# A minibinder against a Peregrinibacteria transcriptional repressor

The target is a transcriptional repressor from unclassified Candidatus Peregrinibacteria.

Target sequence: MSYYNYAERVLSQNGYKLTIPRMIVLGLLESSDVSQNAYDMARKITSSGKTVDTVSIYRTLALLKELGLIHEMSEGKFIACQKFDCKDSSHCHHQFVCKSCRKIEEIHVDDRFFVKKIAKIFPKLLIDSHSFKFEGFCEKCK

Starting binder sequence: GIPLQEYEILIKLKSAEEAKRLAVNTFAQDNLPGVDNGDDLKGYEVKLKEDKKKKIYIITILKDGKPVARFIFRQEQ

The two are predicted to dock like this:
Amino acid sequence: MSYYNYAERVLSQNGYKLTIPRMIVLGLLESSDVSQNAYDMARKITSSGKTVDTVSIYRTLALLKELGLIHEMSEGKFIACQKFDCKDSSHCHHQFVCKSCRKIEEIHVDDRFFVKKIAKIFPKLLIDSHSFKFEGFCEKCK
Amino acid sequence: GIPLQEYEILIKLKSAEEAKRLAVNTFAQDNLPGVDNGDDLKGYEVKLKEDKKKKIYIITILKDGKPVARFIFRQEQ
């Protein structure tokens, strides 16, 4: 199943209809295999002559992130995701970087149990945010 | 009167029906607070015009016989 068709299904299952901004953003995400920031995405869309304003693009990205269809990477960049059980993007998608070939891979692991454990060990802390970055060697470079 | 909102979209679409769905959904989202999934445009008329020679789909949304929005889908070149 293509990312576009998957995302359209997820939108429908959550009560959202396909609109022009949603269609355009999903199409751009499907055609790209690298992460993009919202500014570059908006510039690509508006420079192509499409009538979609920047506010609609940011609103669409926020919705897609909420639904787990994209993940925010470092420096405000987004990447498309079609993992069927990913409902909370803040706790499930982590970056792995191969130190040899420099390829970026996604580690899909729910970290909420770990975060809960840290909060129990340090109960006087209010933990507001966290992030994981993994470095090592991929299968080809190990 | 209410000024006509006109949108020109350069995009490749499979059918005039796809253009109609996109126009209706986008209009509802932008202009009809509280209209969610499954609701139609009650009180609005939707006209579809296809110009096969120019490869254009034109969706006009009317209220009380007056156009309030027009979506012009041109095929990408």

Nothing here was measured at the bench: every structure and outcome is a computational prediction.

## Helix 1 and the binder's loops

The first mutant carries Q29E and D30E, and it is superior to the starting design by the score. In the binder's helix 1, Gln29 rests against target Thr19. Glu29 keeps that contact and adds a salt bridge to target Arg22. Binder Asp30 has no stable partner, while the longer Glu30 just reaches target Pro21 and Ser56. The new charge pair is the likeliest explanation, although neither substitution is tested alone. This mutant becomes the incumbent, the design on which further substitutions are made.

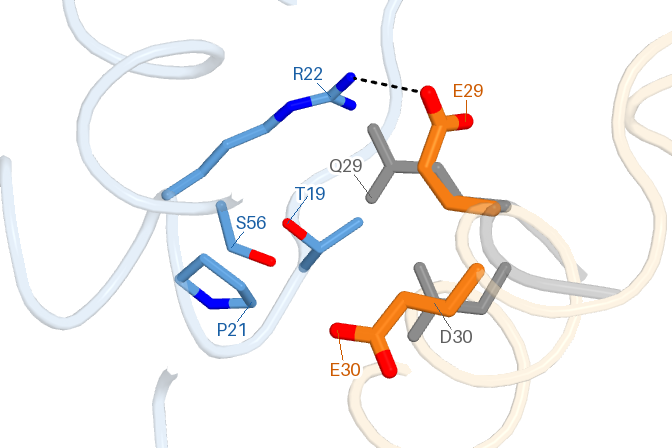
Q29E and D30E with target Thr19, Pro21, Arg22 and Ser56; old side chains are gray, new ones orange and target residues blue. Here and below, any dashes link polar atoms that lie close in one sampled model; some don't hold up in repeat predictions, and the text doesn't count them.

Next come E8R, L10M, N37H and D39N, which leave the score essentially unchanged. All four binder positions are at the fringe of the interface. Arg8 still brushes target Thr51, and Asn39 still brushes target Lys17, while Met10 and His37 give up faint contacts with target Lys50 and Lys17, respectively. Little seems to be at stake in such light contacts, and the incumbent stays.

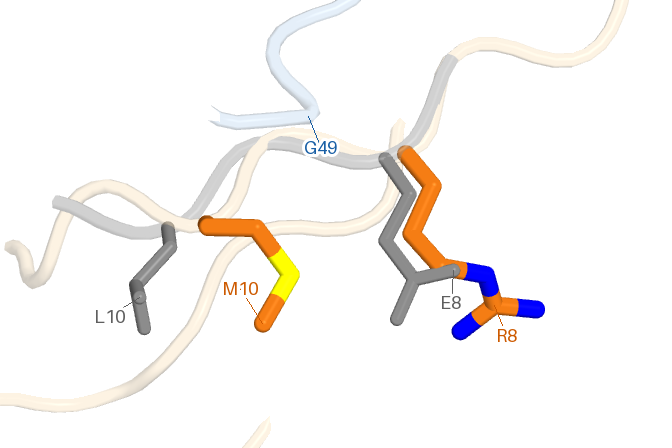
E8R and L10M, shown with target Gly49.

With T26I and N37G, the design is far inferior by the score and is set aside. Binder Thr26 lies against target Ile20 and hydrogen bonds to its backbone, whereas binder Asn37 only grazes target Lys17. The mutant cannot be placed reliably on the target, so its contacts are unknown. Isoleucine is branched like threonine but lacks the hydroxyl, which makes loss of that hydrogen bond a reasonable suspect.

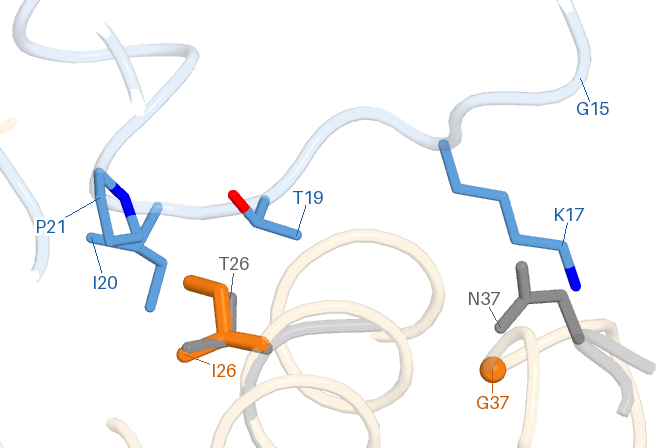
T26I and N37G laid onto the incumbent's pose, with target Lys17, Thr19, Ile20 and Pro21.

The pair E8Y and G38D scores about level with the incumbent. Binder Glu8 hardly meets the target, while Tyr8 packs against target Thr51 and makes a backbone hydrogen bond with it. In the binder's loop, Asp38 trades the backbone hydrogen bond between Gly38 and target Lys17 for packing and a salt bridge with the same lysine. Exposed charge pairs compete with water, which may limit their value. Neither substitution is kept.

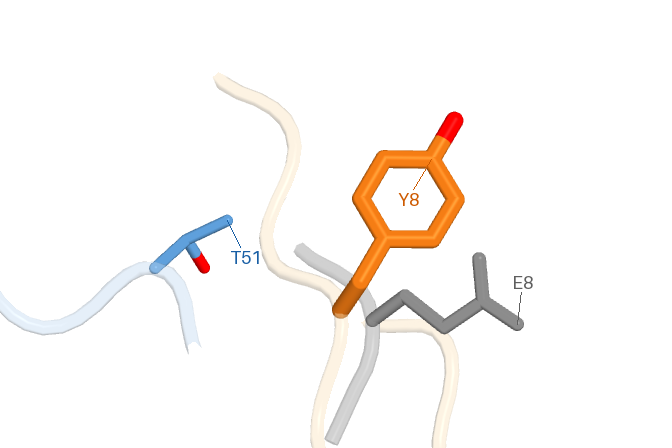
E8Y beside target Thr51.

## The surface around target Ile20 and Met23

Combining L10P with F71Y gives a mutant that is superior by the score. Binder Leu10 only skims target Lys50, but Pro10 settles against target Thr51. On strand 5, Tyr71 covers target Ile20 as Phe71 does. Contacts also appear elsewhere: binder Ile9 meets target Thr51, binder Ile11 meets target Ile24, and binder Glu30 hydrogen bonds to target Ser56. Proline restricts the backbone and may hold its loop in a useful shape, though the tyrosine could also contribute. Both are carried forward.

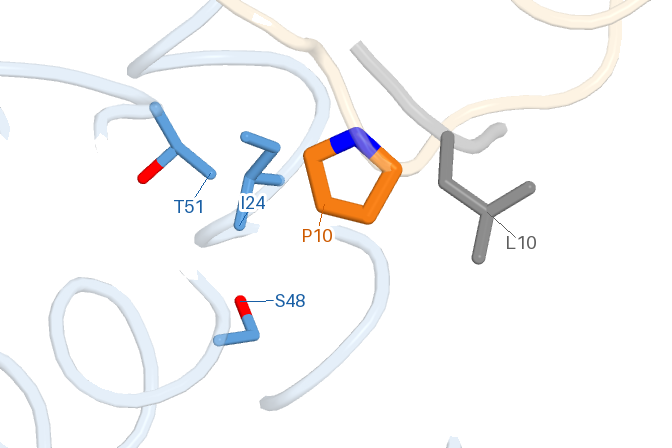
L10P with target Ile24, Ser48 and Thr51.

I11T together with L22G is inferior by the score, and both are dropped. Binder Leu22 packs against target Leu18, Thr19 and Met23; glycine, having no side chain, keeps only glancing contact there. Binder Thr11 retains target Ile24 but loses Met23. Thus both substitutions strip nonpolar cover from the same methionine, a plausible cost. The interface also shifts, losing the bond from binder Glu30 to target Ser56, and gains such as a hydrogen bond from binder Glu18 to target Tyr4 do not compensate.

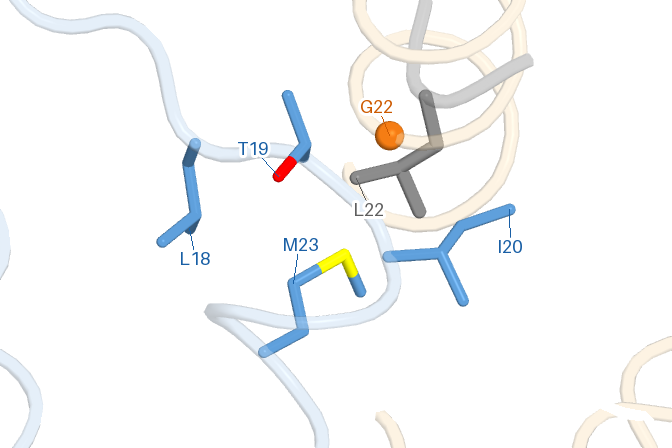
L22G with target Leu18, Thr19, Ile20 and Met23.

A mutant bearing E8Q, I9V and N37D roughly ties with the incumbent, which stays. Binder Gln8 preserves the hydrogen bond of Glu8 to target Lys50, understandably, since it joins backbone to backbone. The smaller Val9 holds on to target Ile20 but lets go of Thr51. Binder Asp37 comes just within reach of target Lys17, and binder Tyr7 gains packing on target Val52. These small changes may offset one another.

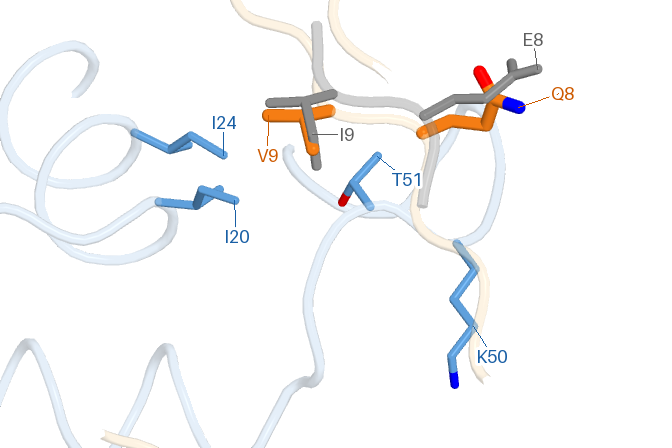
I9V and E8Q with target Ile20, Ile24, Lys50 and Thr51.

Four substitutions in helix 1, N25Q, T26Y, E29N and E30N, make the design far inferior by the score. In the incumbent, binder Asn25 and Thr26 hydrogen bond to the backbone of target Leu18 and Ile20, while Glu29 and Glu30 engage target Arg22 and Ser56. The mutant has no dependable predicted placement and is discarded. Longer or bulkier residues at 25 and 26 probably spoil the hydrogen bond geometry, and neutral Asn29 cannot form a salt bridge, but the effects cannot be separated.

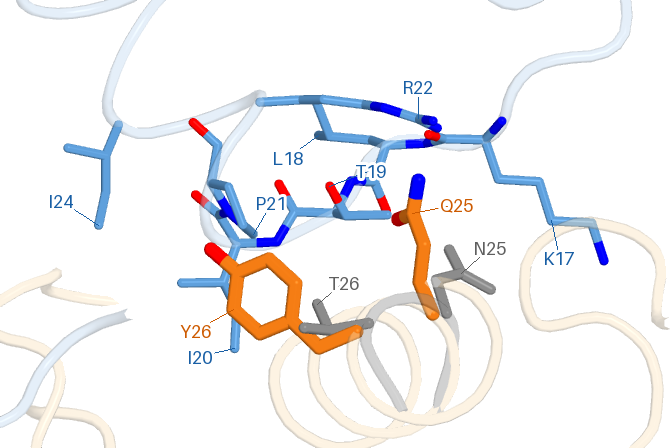
T26Y and N25Q superimposed on the incumbent's pose, with target residues including Lys17, Leu18, Thr19 and Ile20.

The set E6A, Y7L, L22T and Y71F is also inferior by a wide margin and is not kept. Binder Ala6 and Leu7 lose the light contacts their predecessors make around target Lys50, and binder Pro10 comes away from target Thr51. Binder Thr22 keeps target Met23 but, unlike leucine, misses Leu18 and Thr19. Phe71 still lies on target Ile20. As with Gly22, a smaller residue may leave this surface underfilled, although the losses along strand 1 could matter too.

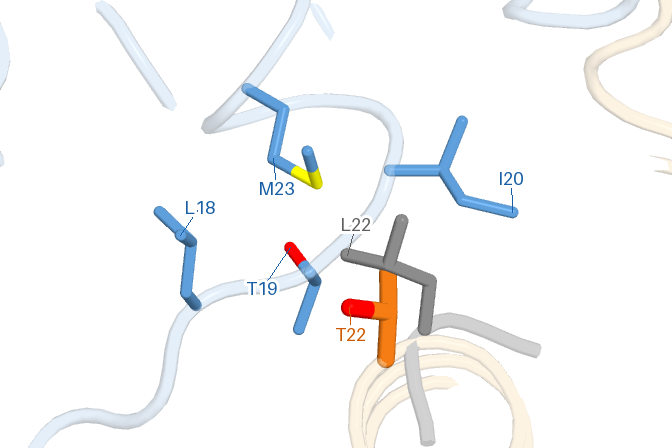
L22T with target Leu18, Thr19, Ile20 and Met23.

## Strand 1 and the polar contacts of helix 1

E8Q paired with G38A makes no appreciable difference to the score. The main-chain bond from binder position 8 to target Lys50 persists, and Ala38, like Gly38, only grazes target Lys17. Binder Gln5 gains a hydrogen bond to target Lys50 without evident benefit. The incumbent is retained.

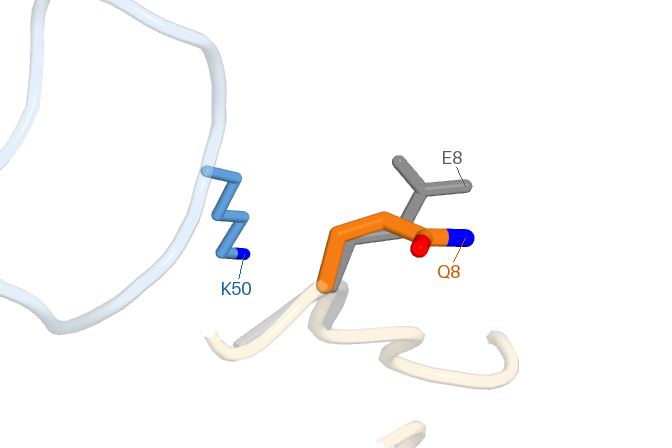
E8Q beside target Lys50.

When L4F, E8Q, N37D and A69R are made together, the result is superior by the score, and all four enter the incumbent. Their own contacts do not explain why: binder positions 4 and 69 have no stable partner before or after, Gln8 keeps the same backbone bond, and Asp37 gains only a faint touch on target Lys17. Elsewhere, binder Ile9 leaves target Thr51, while binder Tyr7 now packs on target Val52 and Asp53 and hydrogen bonds to the latter. The benefit may therefore be indirect, through the seating of strand 1.

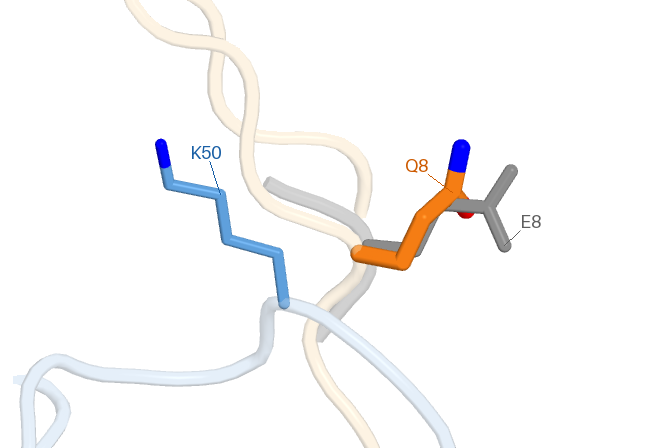
The E8Q substitution of this mutant, with target Lys50.

P10K, E18Q, N25K and E30K yield a far inferior score and no trustworthy model of the complex, so the incumbent stands. Binder Pro10 normally packs on target Ile24 and Thr51, and Glu18 brushes target Met23. Binder Asn25 lies against target Lys17 while bonding to the backbone of Leu18, so a lysine here could bring repulsion and break that bond. Binder Glu30 bonds to target Ser56 but sits near the like-charged Asp53. Any relief from reversing its charge fails to rescue this combination.

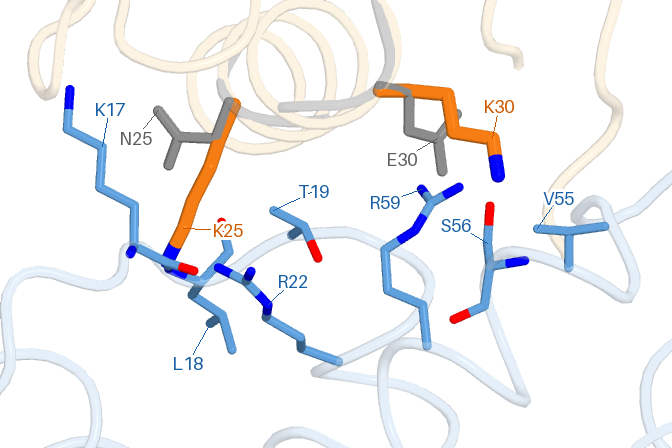
N25K and E30K laid onto the incumbent's pose, with target residues including Lys17, Leu18, Arg22, Ser56 and Arg59.

On strand 1, Q5H and Y7W prove inferior by the score and are not adopted. Binder His5 loses the slight contacts of Gln5 with target Lys50 and Asp53. Trp7 lies on target Lys50 and Thr51, giving up the tyrosine's packing on Val52 and Asp53 and its hydrogen bond to Asp53. The backbone bond of binder Gln8 also goes, along with some packing by binder Pro10 and Glu29. The larger ring, lacking a hydroxyl, may seat the strand differently.

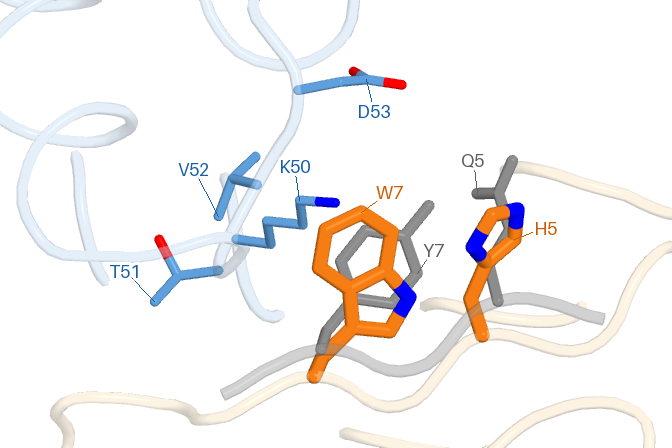
Y7W and Q5H with target Lys50, Thr51, Val52 and Asp53.

The score for A23D with E29R is far inferior, and neither is kept. No reliable arrangement is predicted, so the incumbent's contacts are the only guide. Binder Glu29 pairs with target Arg22, and arginine would turn that attraction into repulsion. Binder Ala23 sits at the edge of target Ile20, where aspartate would put a charge beside a nonpolar side chain. Either change could be responsible.

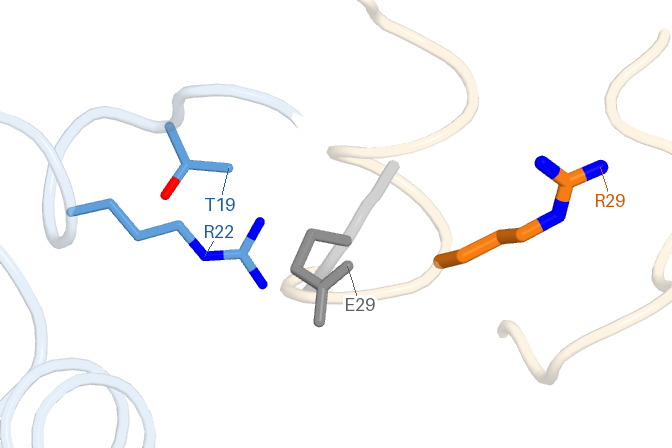
E29R placed on the incumbent's pose, with target Thr19 and Arg22.

## The binder residues facing target Ile20 and Arg22

The mutant with I9V, E29D and G38A is superior by the score and becomes the incumbent. Binder Val9 keeps the contact with target Ile20, and Ala38 remains marginal at target Lys17. The shorter Asp29 no longer packs against target Arg22, yet preserves the salt bridge to it and the contact with Thr19. Binder Tyr7 adds packing on target Thr51. I9V and G38A each appear earlier in mutants with level scores, which hints at a role for Asp29, but the backgrounds differ and the contacts offer no clear cause.

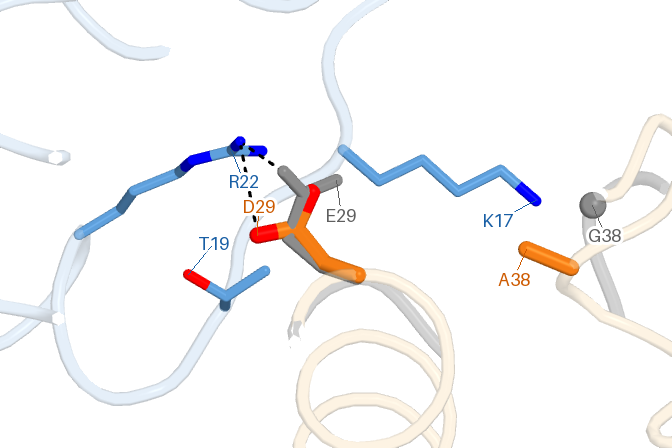
E29D and G38A with target Lys17, Thr19 and Arg22.

Introducing Y7R, D29M and F73Y leaves the design far inferior by the score, so none is retained. Binder Arg7 forms a salt bridge with target Asp53 but packs only on Thr51, whereas tyrosine spans target Lys50 through Asp53. Binder Gln5 and Gln8 lose their hold on target Lys50. Met29 touches target Thr19 and Pro21 but cannot pair with Arg22, and Tyr73 stays on target Ile20. The new charge pair apparently cannot make up for the lost one and the loosened strand.

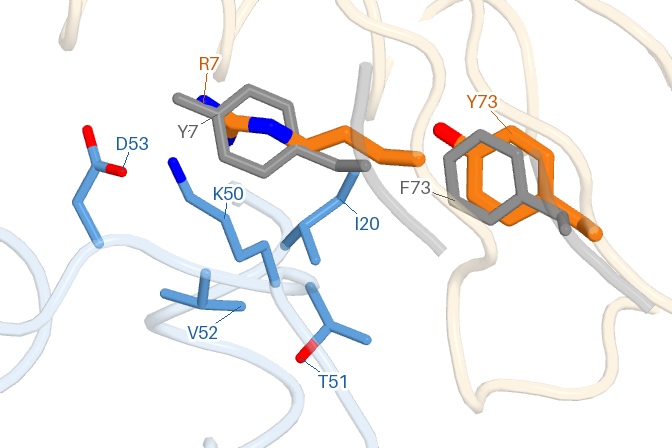
Y7R and F73Y with target Ile20 and Lys50 through Asp53.

L22F and F73L exchange an aliphatic and an aromatic side chain, and the mutant is far inferior by the score. Binder Phe22 keeps target Leu18 and Met23 but loses Thr19, while Leu73 scarcely reaches target Ile20, which Phe73 covers. Packing of binder Gln5 on target Lys50 and of binder Pro10 on target Ile24 also disappears. Both positions remain hydrophobic, so shape appears to matter as well. The incumbent is unchanged.

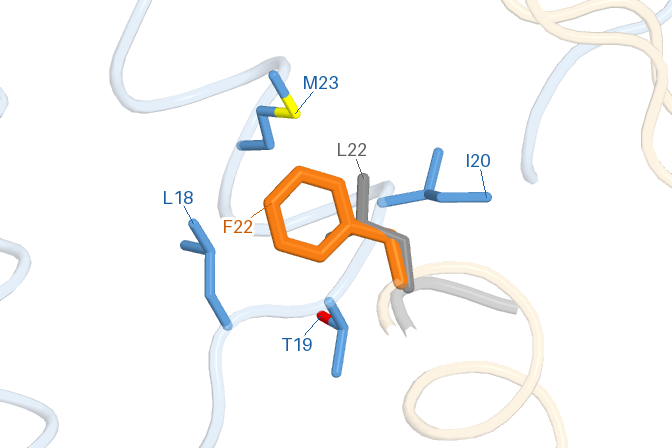
L22F with target Leu18, Thr19, Ile20 and Met23.

## The interface as a whole

The best design overall is the incumbent formed by I9V, E29D and G38A. It is far superior to the start by the score, and its interface is predicted with confidence. Relative to the start, it carries L4F, E8Q, I9V, L10P, Q29D, D30E, N37D, G38A, A69R and F71Y.

Final binder sequence: GIPFQEYQVPIKLKSAEEAKRLAVNTFADENLPGVDDADDLKGYEVKLKEDKKKKIYIITILKDGKPVRRYIFRQEQ

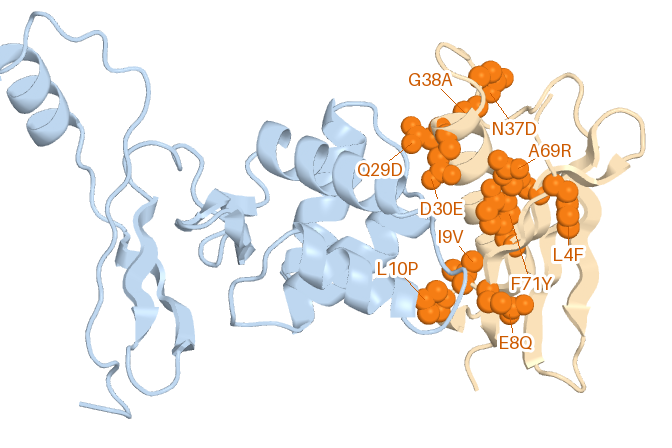
The final complex, with the target pale blue, the binder pale orange and side chains that differ from the start as orange spheres.

The predictions favor a closely fitted nonpolar cover for target Ile20, Met23 and Ile24. The binder supplies valine or isoleucine at 9, Pro10, Ile11, Leu22 and aromatic rings at 71 and 73. Beside this patch, they favor short polar side chains, binder Asn25 and Thr26, that hydrogen bond to the target's backbone, and an acidic residue at 29 to pair with target Arg22. Binder Glu30 adds a hydrogen bond to target Ser56.

Along target Lys50 to Asp53, the favored arrangement has binder Tyr7 providing both a ring and a hydroxyl, with a backbone hydrogen bond from position 8. The side chain at 8 appears tolerant, as does position 38.

Because the substitutions come in groups, the warnings are inferences. The predictions argue against shrinking or enlarging binder Leu22, replacing Tyr7, removing the ring at 73, putting larger residues at 25 or 26, and giving up the negative charge that faces target Arg22.